# Reading the interface of a KhpA minibinder

Our target is the bacterial RNA-binding protein KhpA: MKDLTEQMVKSVVDYPEQVEITEVEGTDSLILEIRVSQEDMGKVIGRNGRIINAMRTIVSAASAAKGSKRTSLEIIEPEGGSNSLGANRGNTWSA

We start from this 64-residue minibinder: SASEMLEYLLEVLKEAIGATDRHLEIVKKNVEIIWDEAGMSERKYYRSAKRVIEGARADAAASQ

Predicted structure:
């Protein structure tokens, strides 16, 4: 499933050389962590999540056909530690 | 064109991963969503189909 997912993601992005797929094995499932450039995040997700959901459906059908473990696709966001929850003590009163 | 490339992809998946006709219908519908939503030109569409086919072949080889 990793190679199939990688090819689908590379097909929709502008920077295919920055696509990284990491396979994380769970007990009864696999997680494919998808890393792309920040510029390509929206292209992989698609409008209303249509592209990523279509990719999930394709991988699920292919996994079922092979009798493989359930495979989940997760798009990994760039590090974006935000204190927008009002945890910033120096500026918690921003309204 | 786009329809012909999709049919070729489905034949490759059927042979490579032993998919049933029902699974291939699901794949076809969702590949069409991806290409439609991405607004792909005919050239990008051709590259996209080729990449998906190569991935399906690699996955089949890995299961051998």
């Amino acid at each position: 499933m990793k190679d199939l997912t990688e090819q689908m993601v590379k097909s929709v992005v502008d920077y295919p050389e920055q696509v990284e797929i990491t396979e994380v094995e769970g007990t009864d499932s696999l997680i494919l962590e998808i890393r792309v450039s920040q510029e390509d995040m929206g292209k992989v997700i698609g409008r209303n999540g249509r592209i990523i959901n279509a990719m999930r459906t394709i991988v699920s059908a292919a996994s079922a056909a092979k009798g493989s473990k359930r495979t989940s696709l997760e798009i990994i966001e760039p590090e974006g530690g935000s204190n927008s929850l009002g945890a910033n003590r120096g500026n918690t009163w921003s309204a | 064109s786009a329809s012909e490339m999709l049919e070729y992809l489905l034949e490759v998946l059927k042979e490579a991963i032993g998919a049933t006709d029902r699974h291939l219908e699901i794949v076809k519908k969702n590949v069409e969503i991806i290409w439609d939503e991405a607004g792909m030109s005919e050239r990008k569409y051709y590259r996209s189909a080729k990449r998906v086919i190569e991935g399906a072949r690699a996955d089949a080889a890995a299961s051998q």

Let's begin with the site. The binder's second helix lies along the target helix carrying I51, A54, I58 and A61, and its first helix reaches target A62 and K66. Its third helix follows the target's N-terminal stretch, from M1 to S11.

Every structure here is predicted, and every binding outcome is computed from those structures rather than measured. Each round makes replacements in the current lead, the best binder so far, and is compared with it.

## Round 1: I33->E and E37->F

The I33->E, E37->F form is predicted to grip the target less tightly. In the lead's second helix, I33 rests against target A54, while E37 meets target R47, R50 and I51 and hydrogen-bonds to the R47 backbone. The variant cannot be placed reliably. Putting charge against alanine, or removing an acid from beside arginines, could each be costly.

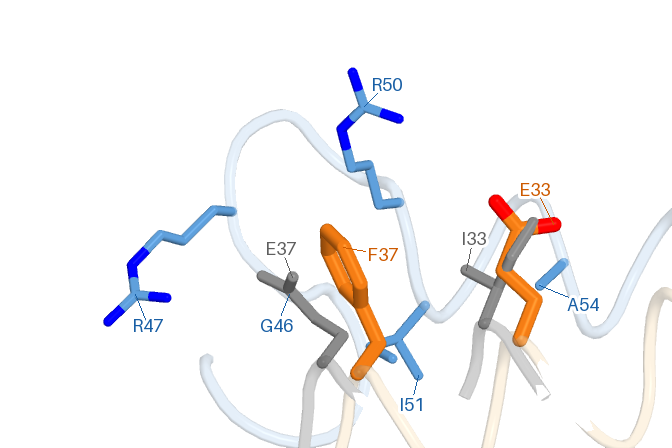
E37->F and I33->E near target R47, R50, I51 and A54, with old side chains gray, new ones orange and target residues blue. Each close-up shows one of several predicted models, with close polar atoms joined by dashes; some don't hold up in repeat predictions, and the text doesn't count them.

## Round 2: I33->T and D59->P

Predicted affinity following I33->T and D59->P turns out lower. Binder D59, in the third helix, normally hydrogen-bonds to the backbone of target M1 and L4. Proline cannot do that, and threonine offers target A54 less nonpolar surface. With the pose uncertain, both explanations remain inferences.

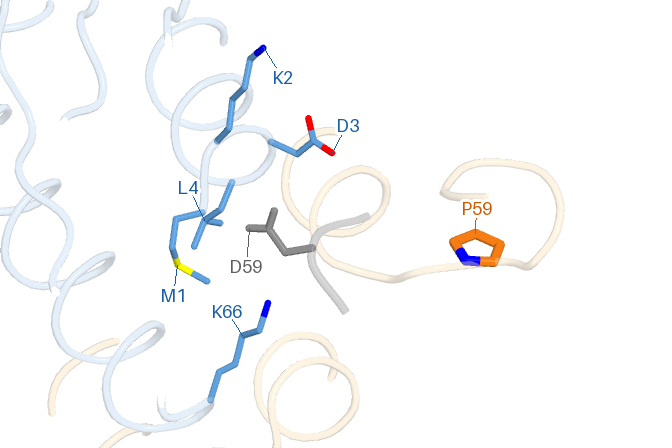
D59->P, overlaid on the lead's pose, beside target M1 through L4 and K66.

## Round 3: N30->D and A58->L

With N30->D and A58->L, we expect a poorer grip. Binder N30 nestles among target A54, T57 and I58, and binder A58 touches target D3. We get no trustworthy complex, but aspartate may bury an unpaired charge, while leucine may crowd D3.

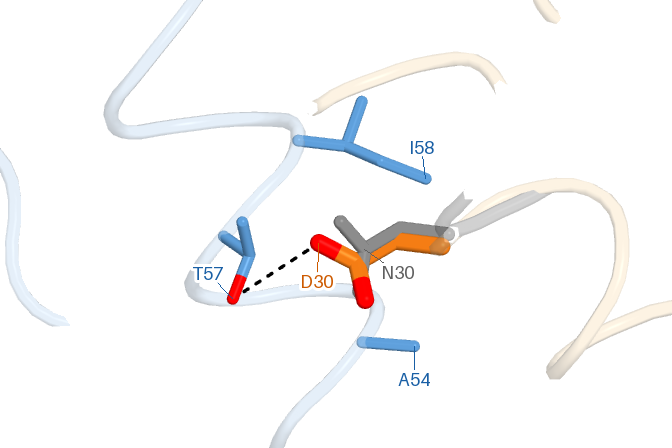
N30->D beside target A54, T57 and I58.

## Round 4: V27->F and I33->M

Once V27->F and I33->M enter the second helix, the modelled interaction weakens. The original side chains meet target I58 and A54, respectively, and the new ones have no dependable placement. Perhaps a ring or a longer chain fits poorly between closely set helices.

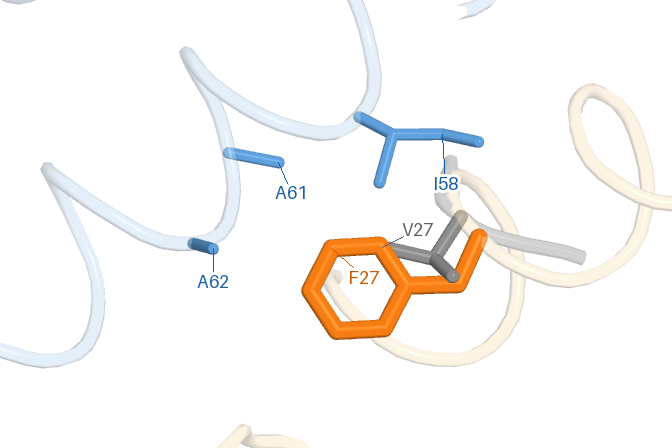
V27->F near target I58, A61 and A62.

## Round 5: H23->L and A38->V

Our model suggests that H23->L with A38->V hinders recognition of the target. These sit at opposite ends of the binder's second helix, H23 against target A64 and A65, and A38 just grazing target I51. Both become more hydrophobic, but without a settled pose we cannot trace the loss.

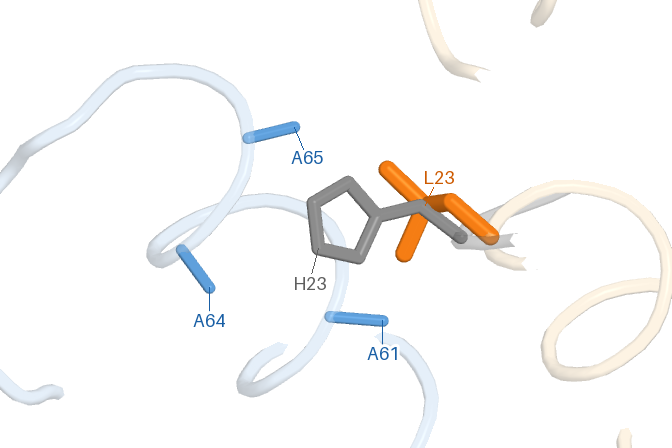
H23->L near target A61, A64 and A65.

## Round 6: S48->A and A56->K

The binder carrying S48->A and A56->K is computed to hold on less tightly. In its third helix, S48 originally hydrogen-bonds to target S11, and A56 lies at the edge of target L4. The new arrangement is uncertain, though losing the hydroxyl or bringing charge toward leucine could explain the result.

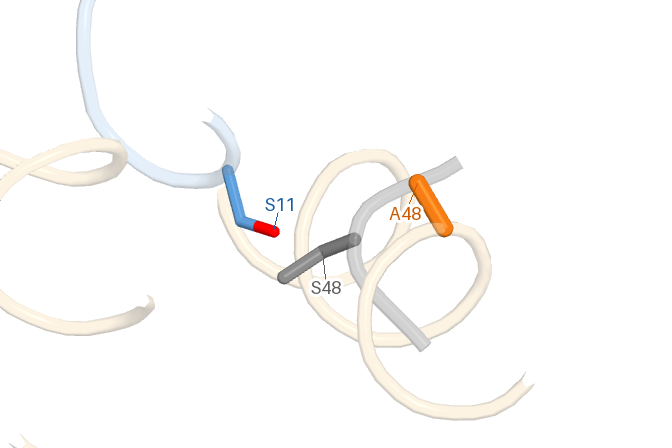
S48->A, overlaid on the lead's pose, beside target S11.

## Round 7: R51->K and V52->N

After R51->K and V52->N, computed affinity comes out lower. Binder R51 lies along target Q7 and K10, and binder V52 against target M8. No reliable pose emerges. Since lysine preserves the charge, we might suspect the polar asparagine facing methionine, but the pair leaves that open.

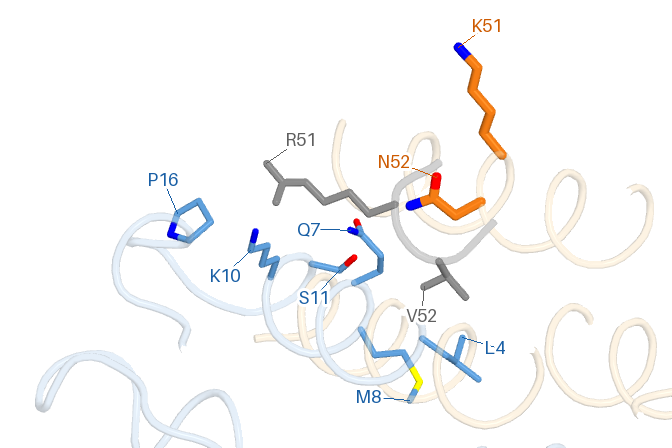
R51->K and V52->N, overlaid on the lead's pose, near target Q7, M8 and K10.

## Round 8: I34->M and D59->I

With I34->M and D59->I, the predicted grip is about the same. Binder position 34 keeps target M55 but trades I51 and A54 for M8 and V12. Position 59 gives up its backbone hydrogen bonds, sheds a like charge near target D3, and touches target M1, L4 and K66. Gains and losses may cancel, and the starting design remains our lead.

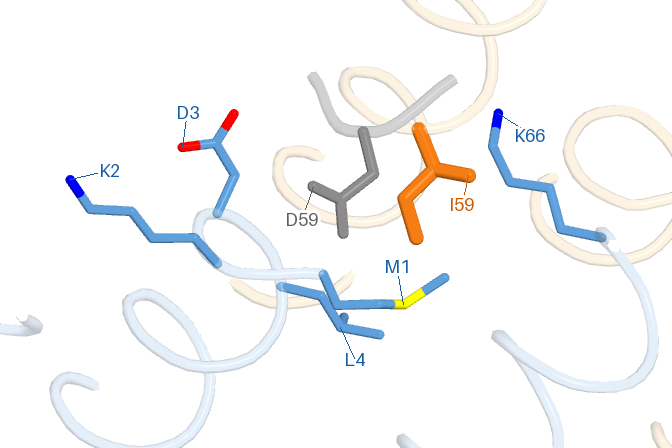
D59->I beside target M1 through L4 and K66.

## Round 9: R51->S and V52->L

Once R51->S and V52->L are introduced, the modelled interaction persists essentially unaltered. Leucine reaches beyond target M8 to L4 and Q7, while the short serine keeps target Q7 but loses K10. One may offset the other, and we keep the current lead.

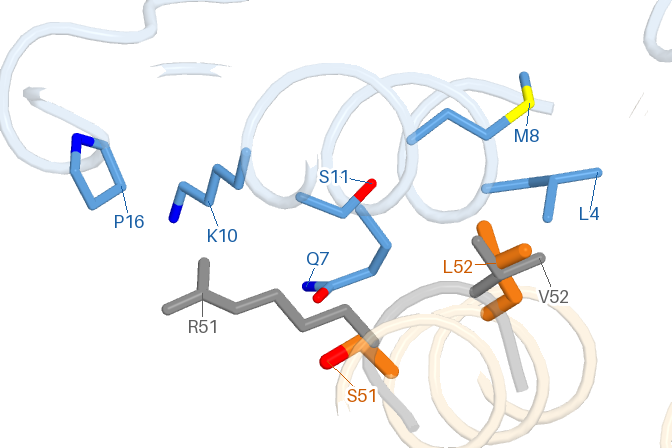
V52->L and R51->S near target L4, Q7, M8 and K10.

## Round 10: I26->N and K44->N

Our model suggests that I26->N with K44->N impairs recognition. Binder I26 covers target A61, whereas binder K44 has no consistent partner. The variant's position is unresolved, but a polar amide plausibly suits that alanine less well than isoleucine does.

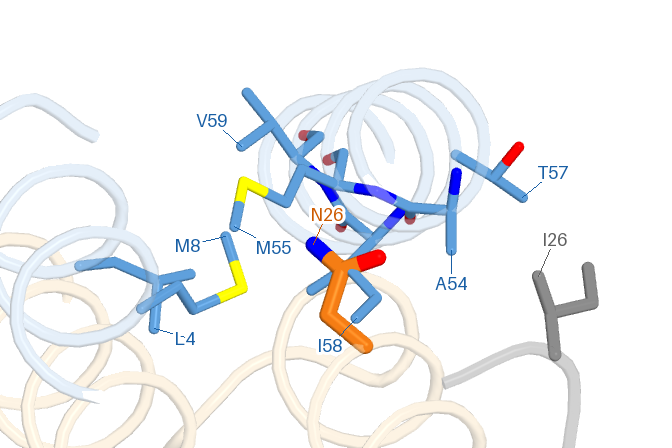
I26->N, overlaid on the lead's pose, with target residues including A54, T57 and I58.

## Round 11: I17->F and V52->L

The I17->F, V52->L form is predicted to grip more tightly. In the binder's first helix, phenylalanine retains target A62 and K66 and adds M1. Binder L52 again spans target L4, Q7 and M8. Elsewhere, binder R51 gains a hydrogen bond to target Q7, while binder E37 loses its packing against target R47.

The larger nonpolar side chains probably cover the site more fully. Because L52 previously came with S51, we cannot credit phenylalanine alone. Both replacements carry forward.

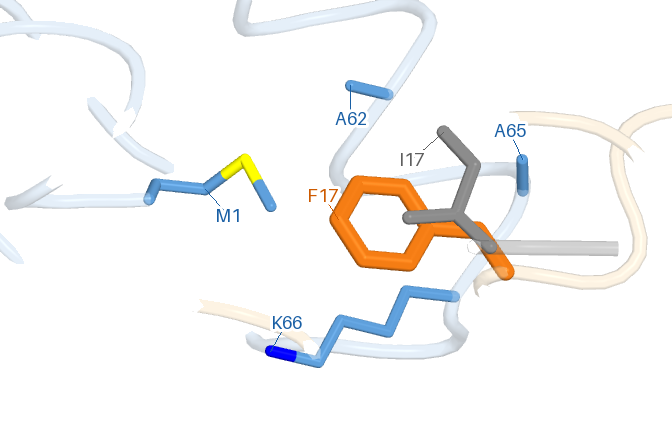
I17->F among target M1, A62, A65 and K66.

## Round 12: N30->V and R51->T

Predicted affinity following N30->V and R51->T turns out far lower. In the lead, N30 contacts target A54, T57 and I58, while R51 hydrogen-bonds to target Q7 and lies against K10 and S11. The variant finds no convincing pose. Both new side chains branch close to the backbone, which may strain their helices, and threonine lacks arginine's reach.

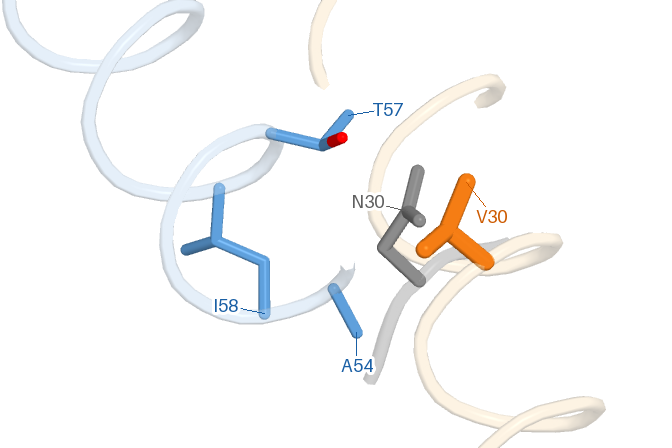
N30->V beside target A54, T57 and I58.

## Round 13: A19->L and K44->E

With A19->L and K44->E, the binder is expected to grip better. Its loop residue 19 goes from brushing target A65 to resting on A62, while position 44 still has no regular partner. Binder F17 gains target L4, binder H23 gains target A61, and binder D59 adds a hydrogen bond to the target K2 backbone. Binder I26 and V31 lose target A61 and I58, respectively.

The benefit may come from this broader resettling. This variant becomes the current lead.

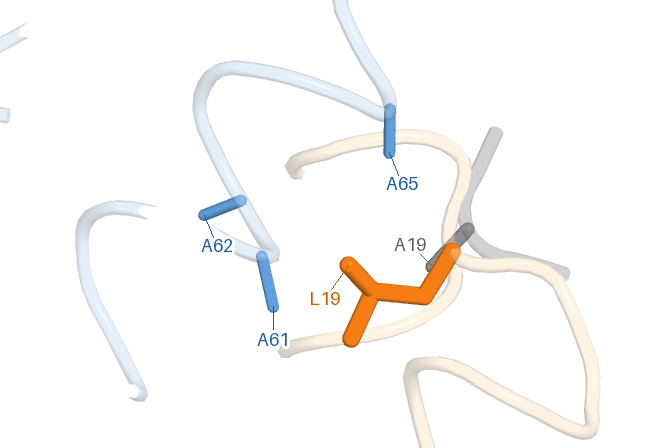
A19->L near target A61, A62 and A65.

## Round 14: L19->A and A56->V

Once L19->A and A56->V are in place, the computed interaction stays much the same. The binder's loop lets go of target A62, valine makes fuller contact with target L4, and binder I26 and V31 recover their earlier partners. Either these gains compensate or L19 matters little by itself. The lead keeps L19 and A56.

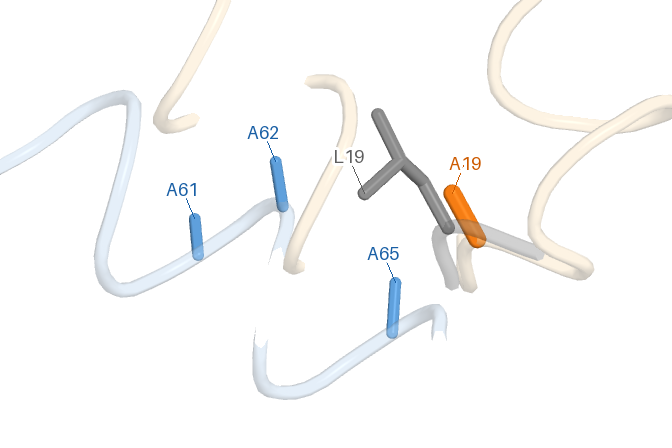
L19->A near target A61, A62 and A65.

## Round 15: E44->R and Y45->R

Our model suggests that E44->R with Y45->R enhances recognition. Where glutamate had no lasting contact, binder R44 now hydrogen-bonds from the third helix to the backbone of target S11 and V12. Arginine's long reach and multiple donors suit backbone carbonyls. Binder position 45 makes no steady contact before or after, so R44 is the likelier contributor, though it is never tested alone. We carry both forward.

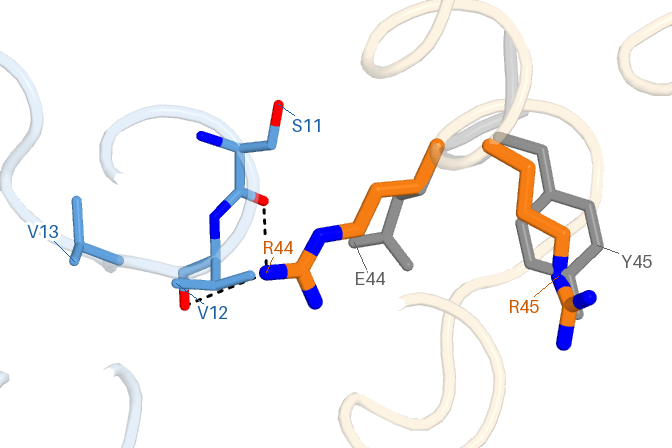
E44->R and Y45->R with target S11, V12 and V13.

## Round 16: H23->F and D59->M

The H23->F, D59->M form is predicted to hold the target far less tightly. Phenylalanine keeps target A61 but loses A65. Methionine touches target M1, D3 and L4, but forfeits aspartate's hydrogen bonds to the backbone from M1 through L4. Binder L19 and L52 also lose target A62 and L4, respectively. Since isoleucine at 59 is tolerated in round 8, the missing hydrogen bonds may be only part of the story.

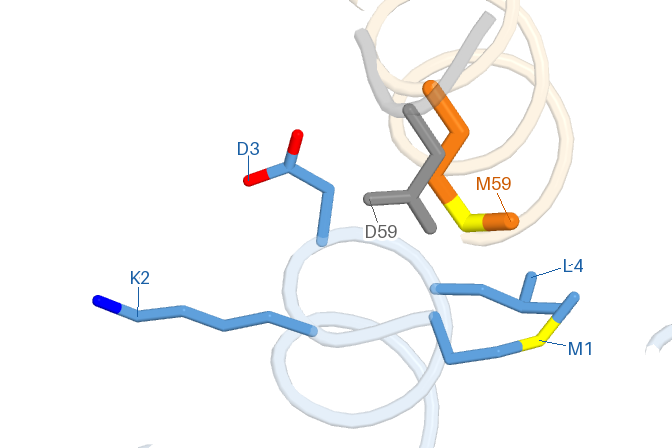
D59->M beside target M1, K2, D3 and L4.

## Round 17: A56->P and D59->P

Following A56->P and D59->P, modelled affinity falls steeply. Neither proline keeps a steady hold, so the light touch on target L4 and the N-terminal hydrogen bonds disappear. Binder M40, L52 and A58 also lose contacts, although binder F17 regains target L4 and A62. Proline lacks the backbone hydrogen a helix relies on, so the third helix probably distorts.

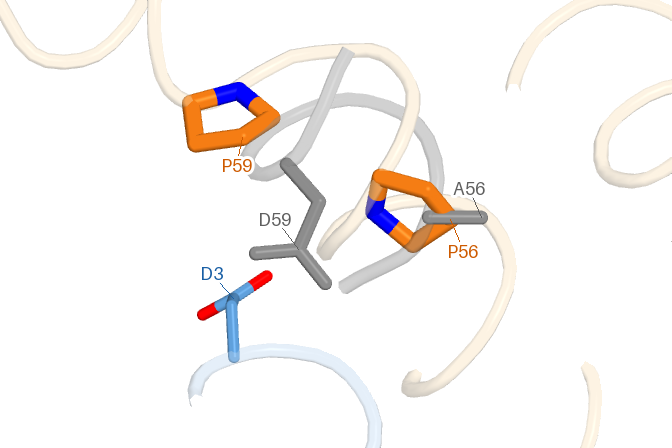
D59->P and A56->P near target D3, with the earlier binder overlaid on the new pose.

## Round 18: I33->P and S48->F

With I33->P and S48->F, the predicted grip is far worse. Proline leaves target A54, and phenylalanine swaps the hydrogen bond to target S11 for packing against M8 and S11. Binder I34, E37 and R44 lose their links to target M55, R50 and V12, respectively, though E37 gains a hydrogen bond to the target R47 backbone. A disturbed second helix and an oversized ring could both contribute.

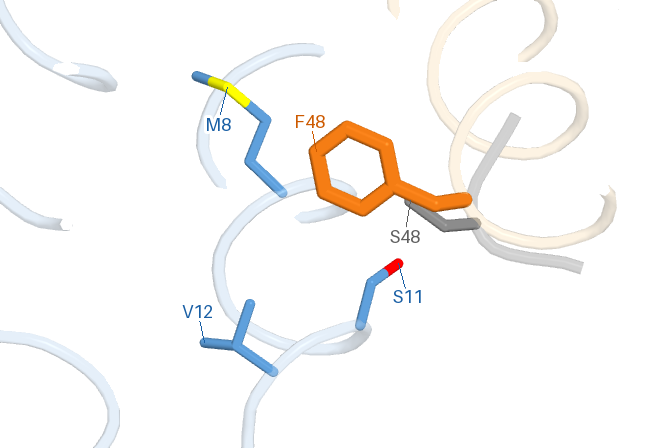
S48->F beside target M8, S11 and V12.

## What KhpA wants from a binder

The best design overall comes from round 15 and is predicted to bind far better than the start. Relative to that start, it carries I17->F, A19->L, K44->R, Y45->R and V52->L.

Here is its sequence: SASEMLEYLLEVLKEAFGLTDRHLEIVKKNVEIIWDEAGMSERRRYRSAKRLIEGARADAAASQ

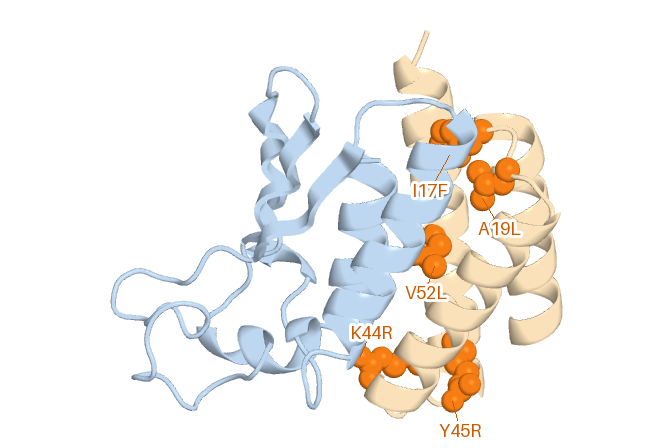
The whole final complex, with the target pale blue, the binder pale orange and side chains that differ from the start as orange spheres.

So what do the predictions favor? Our replacements come in pairs, so each positional preference is an inference. First comes nonpolar coverage: binder F17 and L19 around target M1, A62, A65 and K66, and binder L52 across target L4, Q7 and M8. Along the target helix from I51 to A65, they favor keeping the binder's aliphatic V27, I33 and I34, its neutral N30 and its H23.

They also favor well-placed polar groups. Binder E37 forms a salt bridge with target R50, while binder R44, S48 and R51 hydrogen-bond to the target's S11–V12 backbone, S11 and Q7, respectively. Binder D59 engages the target's N-terminal backbone despite nearby D3, although isoleucine there is tolerated alongside I34->M.

Finally, the predictions argue against proline in the contacting helices, aromatic rings at binder positions 23, 27, 37 and 48, and polar side chains at 26, 33 and 52. They favor added bulk where there is nonpolar surface to reach and the neighboring hydrogen bonds can stay in place.